The target is a DUF2283 domain-containing protein from a Candidatus Woesearchaeota archaeon. Its binding site is a set of strands and neighbouring loops, and the binder is a 121-residue nanobody (VHH).

Target sequence: MLNSMAKRISYDMENDILAVHKGFSSDERFKSNIDAGDFVLDISTKERVRGIEVMNASKFFKEFKIGREMLENIENADFNATIKPDSIIVSIVIKSRDLKEEMPVKIAVPLAVC

Starting nanobody: QVQLVESGGGLVQPGGSLRLSCAASGFTFSINRMTWVRQAPGKGPEWIATITRISYPYYADSTKGRFTISRDNAKNTLYLQMTSLKPEDTALYYCARGNIQFAKLHKIKYRGPGTQVTVSS

This is the structural model for those sequences.
């Protein structure tokens, strides 16, 4: 059974979706999610980004030299995010079995116009 | 056409358990977030739990530790395991497809007709 308080990293090969969830501290809860194109971001009651899902992940990460095979062999990933009025800046670090070192990725996720 | 059908409700004593099911058809279940919402008599809808497409769960404070959301993508079915039920849990329980906007719970486009849960002695 999955623990909502625990970190979870998953790459869904069939649907090409990368997900990283950091869990919540004891004093915060899920508040909402933000849809931003190929990104879904989970926001806490403390206005922190605690989860990210990247659709079409192999296409997106190809620009950063991270191919589908690397995504299929992820050993670890982490992210940090900064919420700005019109965007969210996300820094993702991926460690794959196929790599000697971690691969950093930095992205700006534009906030969807409602 | 999108169809969601809840089942598993009923009458149960305080402290009891129920497992709700939601059968989904007419859309690709595995790539959608799924949600349970309840509505008690004379009250507005209340968000209970959401599960992501990779089965990562989120829970409302009112049900944390007592309810468990899960999904079986091979069977296109969403579940809510309810334990330690209280009279306050009496409500019509709906499953819904999609992301959560708490201000718009009454406007959820893709939801089922609901299954009644009644907790009383």
């Amino acid at each position: 059974m999955l623990n909502s308080m625990a970190k979870r990293i998953s790459y869904d090969m069939e649907n090409d979706i990368l997900a990283v969830h950091k869990g919540f501290s004891s004093d915060e809860r899920f508040k909402s999610n933000i849809d931003a194109g190929d990104f879904v971001l989970d926001i806490s009651t403390k206005e922190r980004v605690r989860g990210i899902e990247v659709m079409n992940a192999s296409k997106f990460f190809k620009e950063f030299k991270i191919g589908r095979e690397m995504l299929e062999n992820i050993e670890n990933a982490d992210f940090n995010a900064t919420i700005k009025p019109d965007s969210i800046i996300v820094s993702i670090v991926i460690k794959s079995r196929d790599l000697k070192e971690e691969m950093p990725v930095k992205i700006a996720v534009p906030l969807a116009v409602c | 056409q999108v169809q969601l059908v809840e089942s598993g409700g009923g009458l149960v004593q305080p402290g009891g358990s129920l497992r709700l099911s939601c059968a989904a058809s007419g859309f690709t279940f595995s790539i959608n977030r799924m949600t349970w919402v309840r509505q008690a008599p004379g009250k507005g809808p209340e968000w209970i739990a959401t599960i992501t497409r990779i089965s990562y769960p989120y829970y409302a404070d009112s049900t944390k530790g007592r309810f468990t959301i899960s999904r079986d993508n091979a069977k296109n079915t969403l579940y809510l395991q309810m334990t330690s039920l209280k009279p306050e849990d009496t409500a019509l329980y709906y499953c819904a497809r999609g992301n959560i906007q708490f201000a718009k719970l009454h406007k959820i486009k893709y939801r089922g007709p609901g299954t009644q849960v009644t907790v009383s002695s």

Both chains are numbered sequentially, without an antibody numbering scheme. All structures are computed, and every effect on binding is a prediction from how the modelled interface scores, not a measurement.

In the starting design, binder R33 in CDR1 forms salt bridges with target D42 and E53. CDR2 lies against target R8, I17, A19 and H21, while CDR3 hydrogen-bonds to target N33 and D35. From the framework, W47 rests on target F30 and D61 pairs with target R29. Each mutant is made from the baseline, meaning the best design so far, and is compared with it.

Y56R with Y58M is inferior by the score. In the baseline, binder Y56 hydrogen-bonds to the target backbone at S4, A6 and G23, while Y58 bonds to target H21 and D42 and rests against F24 and F30. The mutant has no reliable pose, so its contacts are unknown. Removing two aromatic rings from CDR2 probably costs both packing and polar bonds, though the substitutions cannot be judged separately.

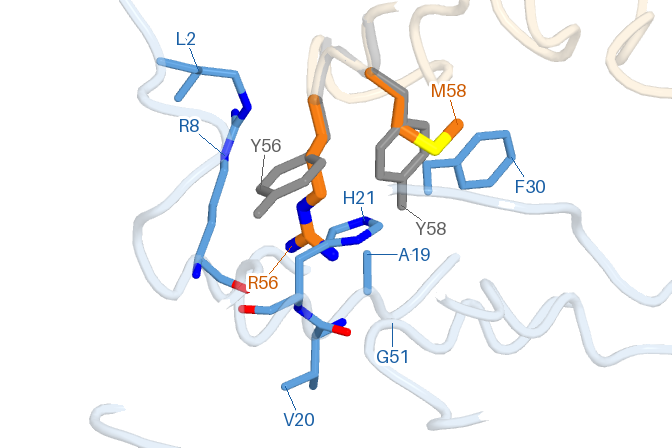
Y56R and Y58M overlaid on the baseline pose near target R8, H21 and F30, with old side chains gray, new ones orange and target residues blue. Throughout, dashed lines are the polar contacts of just the one model drawn; the text follows the consensus of the predictions, so the two can differ.

The predicted effect of S30Y, S55Y and Y56N together is negative. Binder S30 only grazes target N15, and S55 similarly brushes target R8. Tyrosines add considerable bulk at both positions, while asparagine at 56 gives up the ring that lies against target R8 and H21. Either crowding or lost packing could be responsible, but the mutant cannot be placed with confidence.

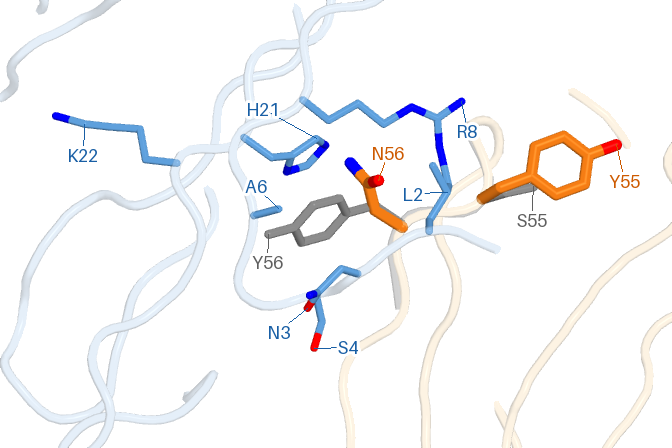
Y56N and S55Y on the baseline pose, beside target S4, A6, R8 and H21.

Combining I31Y, T52P and I54T also gives an inferior score. Binder I31 normally leans on target N15, T52 sits at the edge of H21 and E53, and I54 covers A19 and H21 while making a backbone hydrogen bond with R8. No dependable complex emerges. Proline might distort CDR2, but any of the three substitutions could contribute.

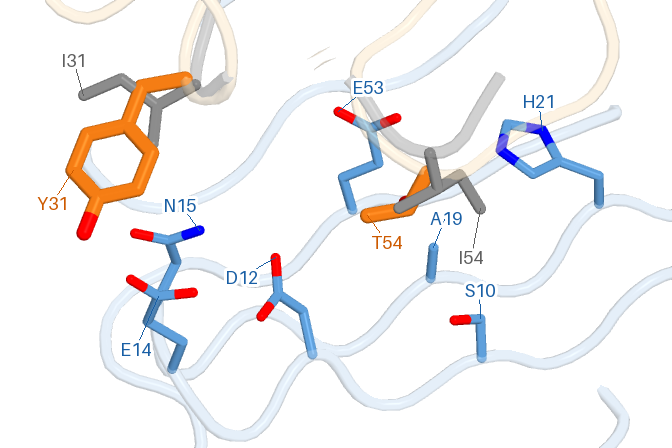
I54T and I31Y on the baseline pose, with target S10, N15, A19 and H21.

T52Q alone has a negative predicted effect. Binder T52 makes only glancing contact with target H21 and E53, yet with glutamine the binding mode becomes uncertain. Those light contacts do not explain the loss. A short, branched side chain may support the loop, or may simply fit where a longer one cannot.

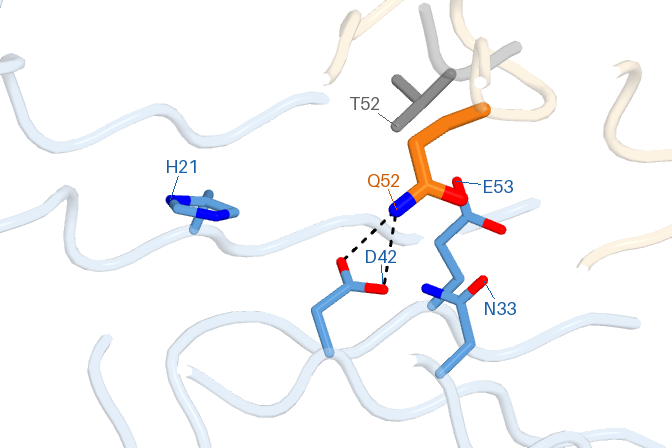
T52Q among target H21, N33, D42 and E53.

The R33Y mutant is inferior by the score. Binder R33 pairs with two target carboxylates, D42 and E53, and a neutral tyrosine cannot reproduce those salt bridges. Although the mutant's own contacts are unresolved, this single substitution suggests that the acidic patch needs a positively charged partner.

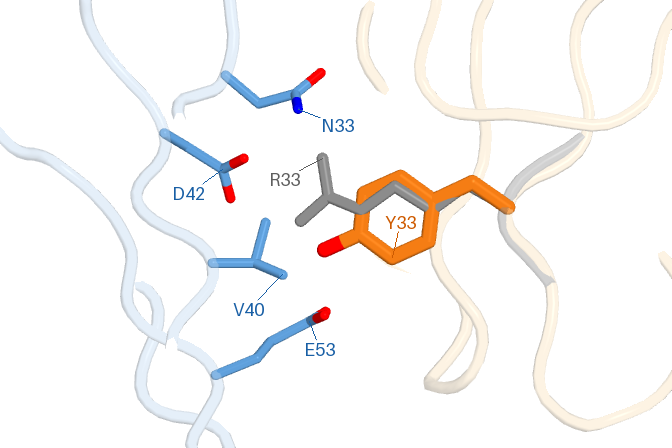
R33Y on the baseline pose, facing target N33, V40, D42 and E53.

For S30T, T52Y and I54Y, the predicted effect is negative. The change at binder 30, next to target N15, is modest. The other two put large rings where T52 skims target H21 and E53 and where I54 sits on A19 and H21. Overfilling the space between CDR2 and the strands is plausible, though there is no trustworthy pose to confirm it.

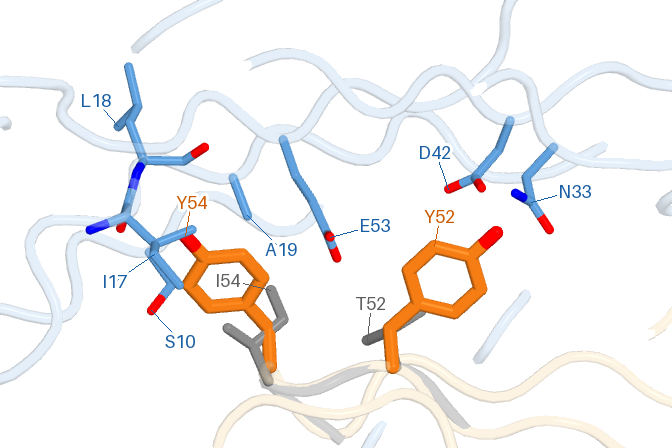
I54Y and T52Y on the baseline pose, near target S10, I17, A19 and E53.

Y58D paired with F102M scores as inferior to the baseline. Binder F102 has only marginal contact with target K31, whereas Y58 is closely engaged with H21, F24, F30 and D42. Aspartate removes the ring and would bring a negative charge near target D42. That makes Y58D the likelier cause, but it is not isolated and the mutant's placement is uncertain.

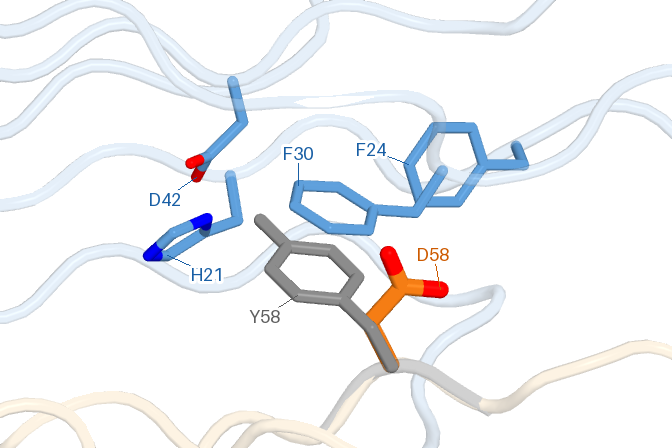
Y58D on the baseline pose, with target H21, F24, F30 and D42.

With I54L and P57S, the predicted effect is again negative. Leucine keeps the hydrophobic character of binder I54 but presents a different shape to target A19 and H21. Serine replaces a proline that rests on target S4 and probably stiffens CDR2. Without a convincing model of the complex, altered fit and added flexibility both remain possible explanations.

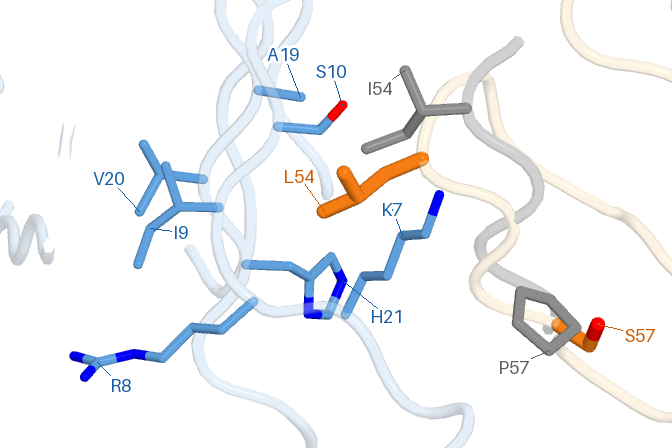
I54L and P57S beside target R8, S10, A19 and H21.

Y56F with I100V leaves the score essentially level, so the starting design remains the baseline. Binder F56 lacks the hydroxyl that bonded to the target backbone, but still lies against R8 and H21 and now meets M5. Binder V100 only brushes target N33, where I100 made a backbone hydrogen bond, and I54 loses its contact with target H21. The hydroxyl at 56 appears dispensable, perhaps because nonpolar packing compensates.

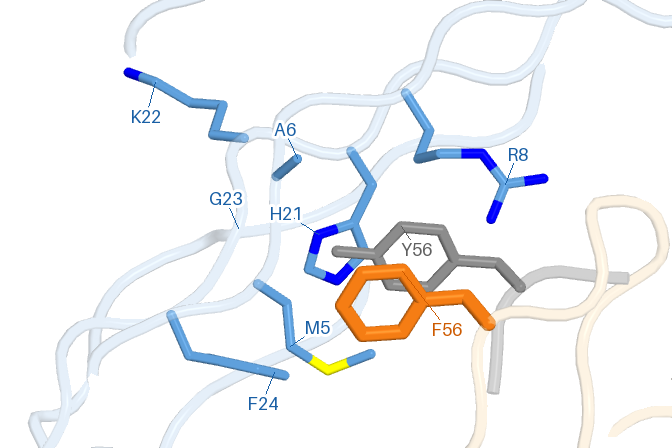
Y56F near target M5, A6, R8, H21 and G23.

Q101W with F102P is far superior by the score, and both substitutions enter the baseline. Binder Q101 had no persistent contact, whereas W101 lies across target F30, S32 and N33. P102 gives up the faint contact of F102 with target K31, and packing against target H21 passes from binder I54 to Y58. The gain could come from the surface buried by tryptophan, from proline shaping CDR3, or from both.

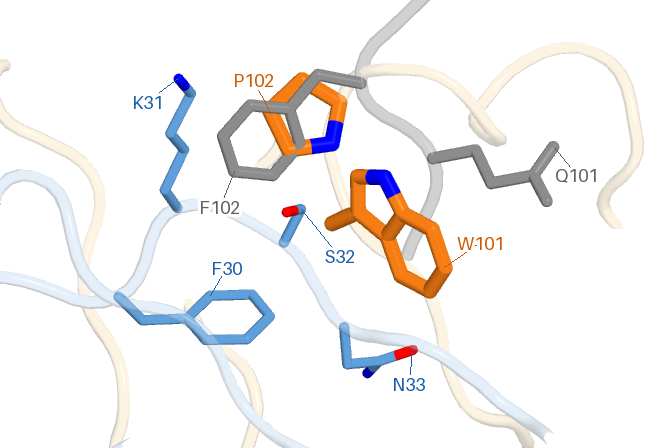
Q101W and F102P alongside target F30, K31, S32 and N33.

R53L has a strongly negative predicted effect. In this baseline, binder R53 stretches along target I17 and E53, and in the starting design it also formed a salt bridge with E53. The leucine mutant yields no reliable pose. Arginine probably suits this mixed surface because it offers an aliphatic stem to the isoleucine and a positive tip to the glutamate, while leucine is shorter and uncharged.

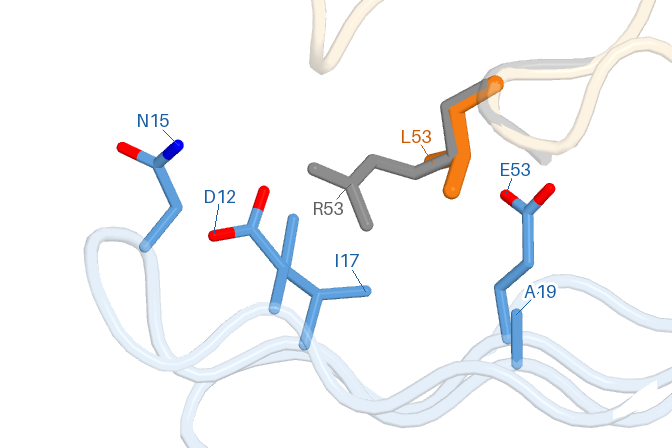
R53L near target D12, N15, I17 and E53.

The mutant carrying I31S, R33F and Y58V is far inferior by the score. It shortens the binder side chain resting on target N15, removes the charge that pairs with D42 and E53, and deletes the ring held among H21, F24, F30 and D42. Its new contacts cannot be assigned. The result agrees with R33Y, although the loss cannot be divided among the three substitutions.

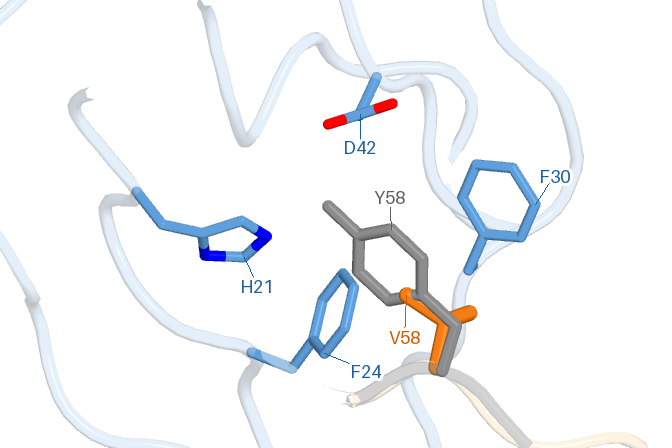
Y58V on the baseline pose, among target H21, F24, F30 and D42.

On its own, S30Y has a large negative predicted effect. Binder S30 is only just in contact with target N15, so there is little direct interaction to lose, yet the mutant cannot be confidently positioned. The contacts leave this unexplained. One possibility is that this edge of CDR1 has no room for an aromatic ring.

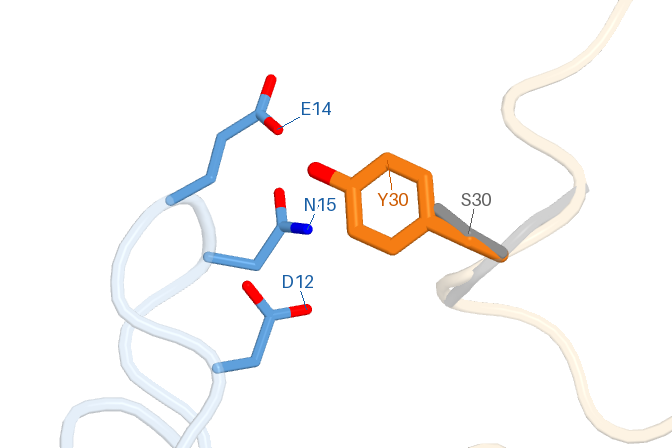
S30Y on the baseline pose, next to target D12, E14 and N15.

S55D with Y56Q comes out far inferior by the score. Here binder S55 makes a backbone hydrogen bond with target R8, and Y56 lies against R8 and H21 while bonding to H21 and the A6 backbone. An aspartate near arginine might look attractive, but no credible pose supports a new salt bridge. The pair may disturb the local backbone or remove too much nonpolar surface at 56.

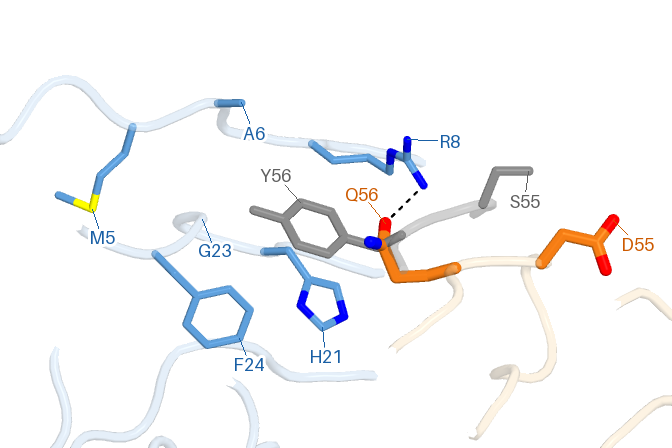
Y56Q and S55D with target M5, A6, R8 and H21.

Together, Y56L, W101G and K104N have a positive predicted effect, and all three are carried forward. Binder L56 gives up the tyrosine's hydrogen bonds and nestles against target M5 and H21. G101 only skims target F30, K31 and N33, while N104 lightly touches N33 where K104 had no lasting contact. Elsewhere, binder P102 now settles on target F30, and N99 exchanges its earlier bond to target N33 for a backbone hydrogen bond and gains one to D35.

The tryptophan is therefore not required in this setting. Glycine may let CDR3 reseat with proline against the target, and leucine may suit the methionine beside it, but no single substitution can take the credit.

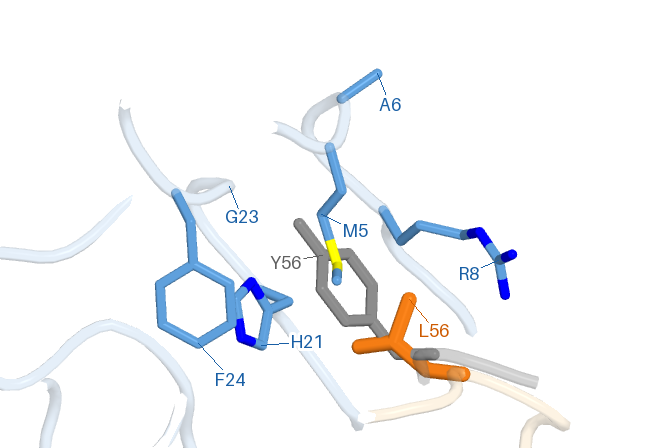
Y56L beside target M5, R8, H21 and F24.

Y58K with N104R is far inferior to this baseline by the score. Binder N104 has just a slight contact with target N33, whereas Y58 hydrogen-bonds to H21 and D42 and fits against F24 and F30. Lysine could in principle pair with target D42, but it lacks the flat ring, and no well-defined complex is predicted. Loss of the tyrosine is the more likely cause, though the added arginine may also matter.

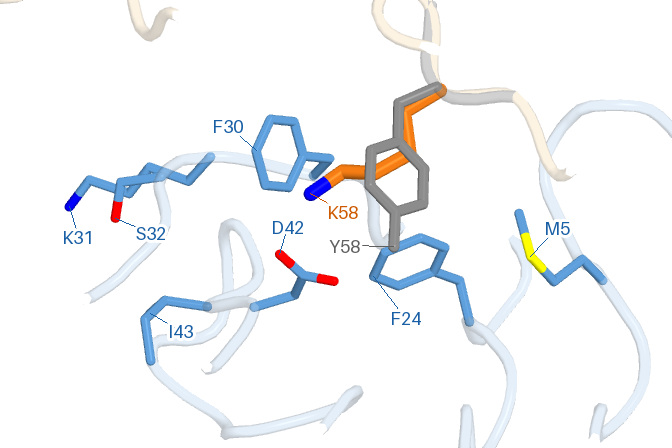
Y58K on the baseline pose, near target M5, F24, F30 and D42.

The predicted effect of P102V is strongly negative. Binder P102 sits against target F30 and K31, and although valine is also small and nonpolar, the mutant has no dependable pose. This isolates the proline and suggests that its ring shape or backbone restraint matters more than hydrophobicity alone. It also makes F102P a plausible contributor to the earlier gain alongside Q101W.

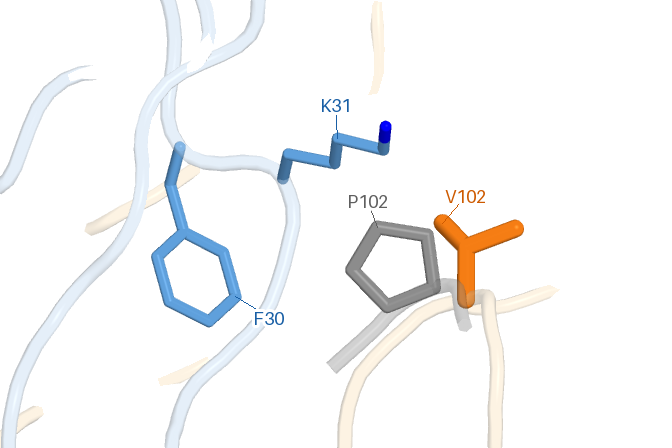
P102V with target F30 and K31.

I54T is superior by the score and joins the baseline. Binder I54 lay against target R8, S10 and A19. T54 keeps the backbone hydrogen bond with R8, contacts I17 and A19, and adds a hydrogen bond to S10. Nearby, binder S30 now bonds to target N15, and R53 gains a backbone hydrogen bond with target E53 and contact with M55, while binder I31 loses contact with target I17.

Threonine probably fits because it retains the beta branch of isoleucine while offering a hydroxyl to a polar neighbour. The earlier loss when I54T accompanied I31Y and T52P therefore likely reflects those partners or the different baseline.

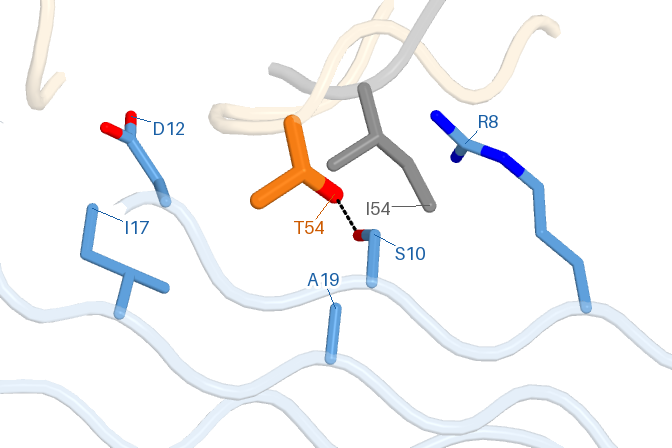
I54T among target R8, S10, D12, I17 and A19.

This last mutant is the best design overall. It differs from the start by I54T, Y56L, Q101G, F102P and K104N, is far superior to it by the score, and has a confidently predicted interface.

Final nanobody: QVQLVESGGGLVQPGGSLRLSCAASGFTFSINRMTWVRQAPGKGPEWIATITRTSLPYYADSTKGRFTISRDNAKNTLYLQMTSLKPEDTALYYCARGNIGPANLHKIKYRGPGTQVTVSS

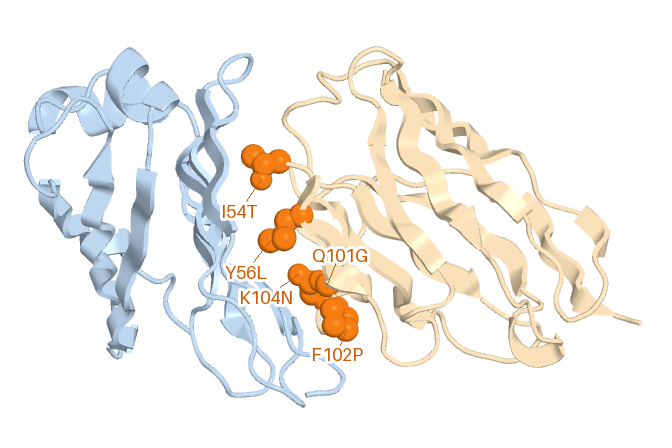
The whole final complex, with the target pale blue, the binder pale orange and the side chains that differ from the start as orange spheres.

Against this target, the predictions favor a binder that meets the acidic patch with arginines: R33 for target D42 and E53, and R53 for E53 and the adjoining I17 and M55. They favor tyrosine at binder 58, whose ring contacts target M5, F24 and F30 and which hydrogen-bonds to H21 and D42. Position 54 does best with a small, branched threonine that can bond to target S10. Position 56 appears to need nonpolar bulk against target M5, R8 and H21, with tyrosine, phenylalanine and leucine all accommodated.

In CDR3, the predictions favor proline at 102 against target F30 and K31, accompanied in the best design by G101 and N104. Binder N99 bonds to target N33 and D35, and A103 pairs backbone to backbone with target K31. Framework W47 and D61 complete the modelled interface at target F30 and R29, although these last four binder positions are never varied.

The single substitutions argue against replacing either arginine with a neutral side chain, enlarging S30 or T52, or exchanging P102 for valine. Less directly, the combined substitutions argue against removing the tyrosine at 58, placing leucine or tyrosine at 54, or putting a charged or amide side chain at 56.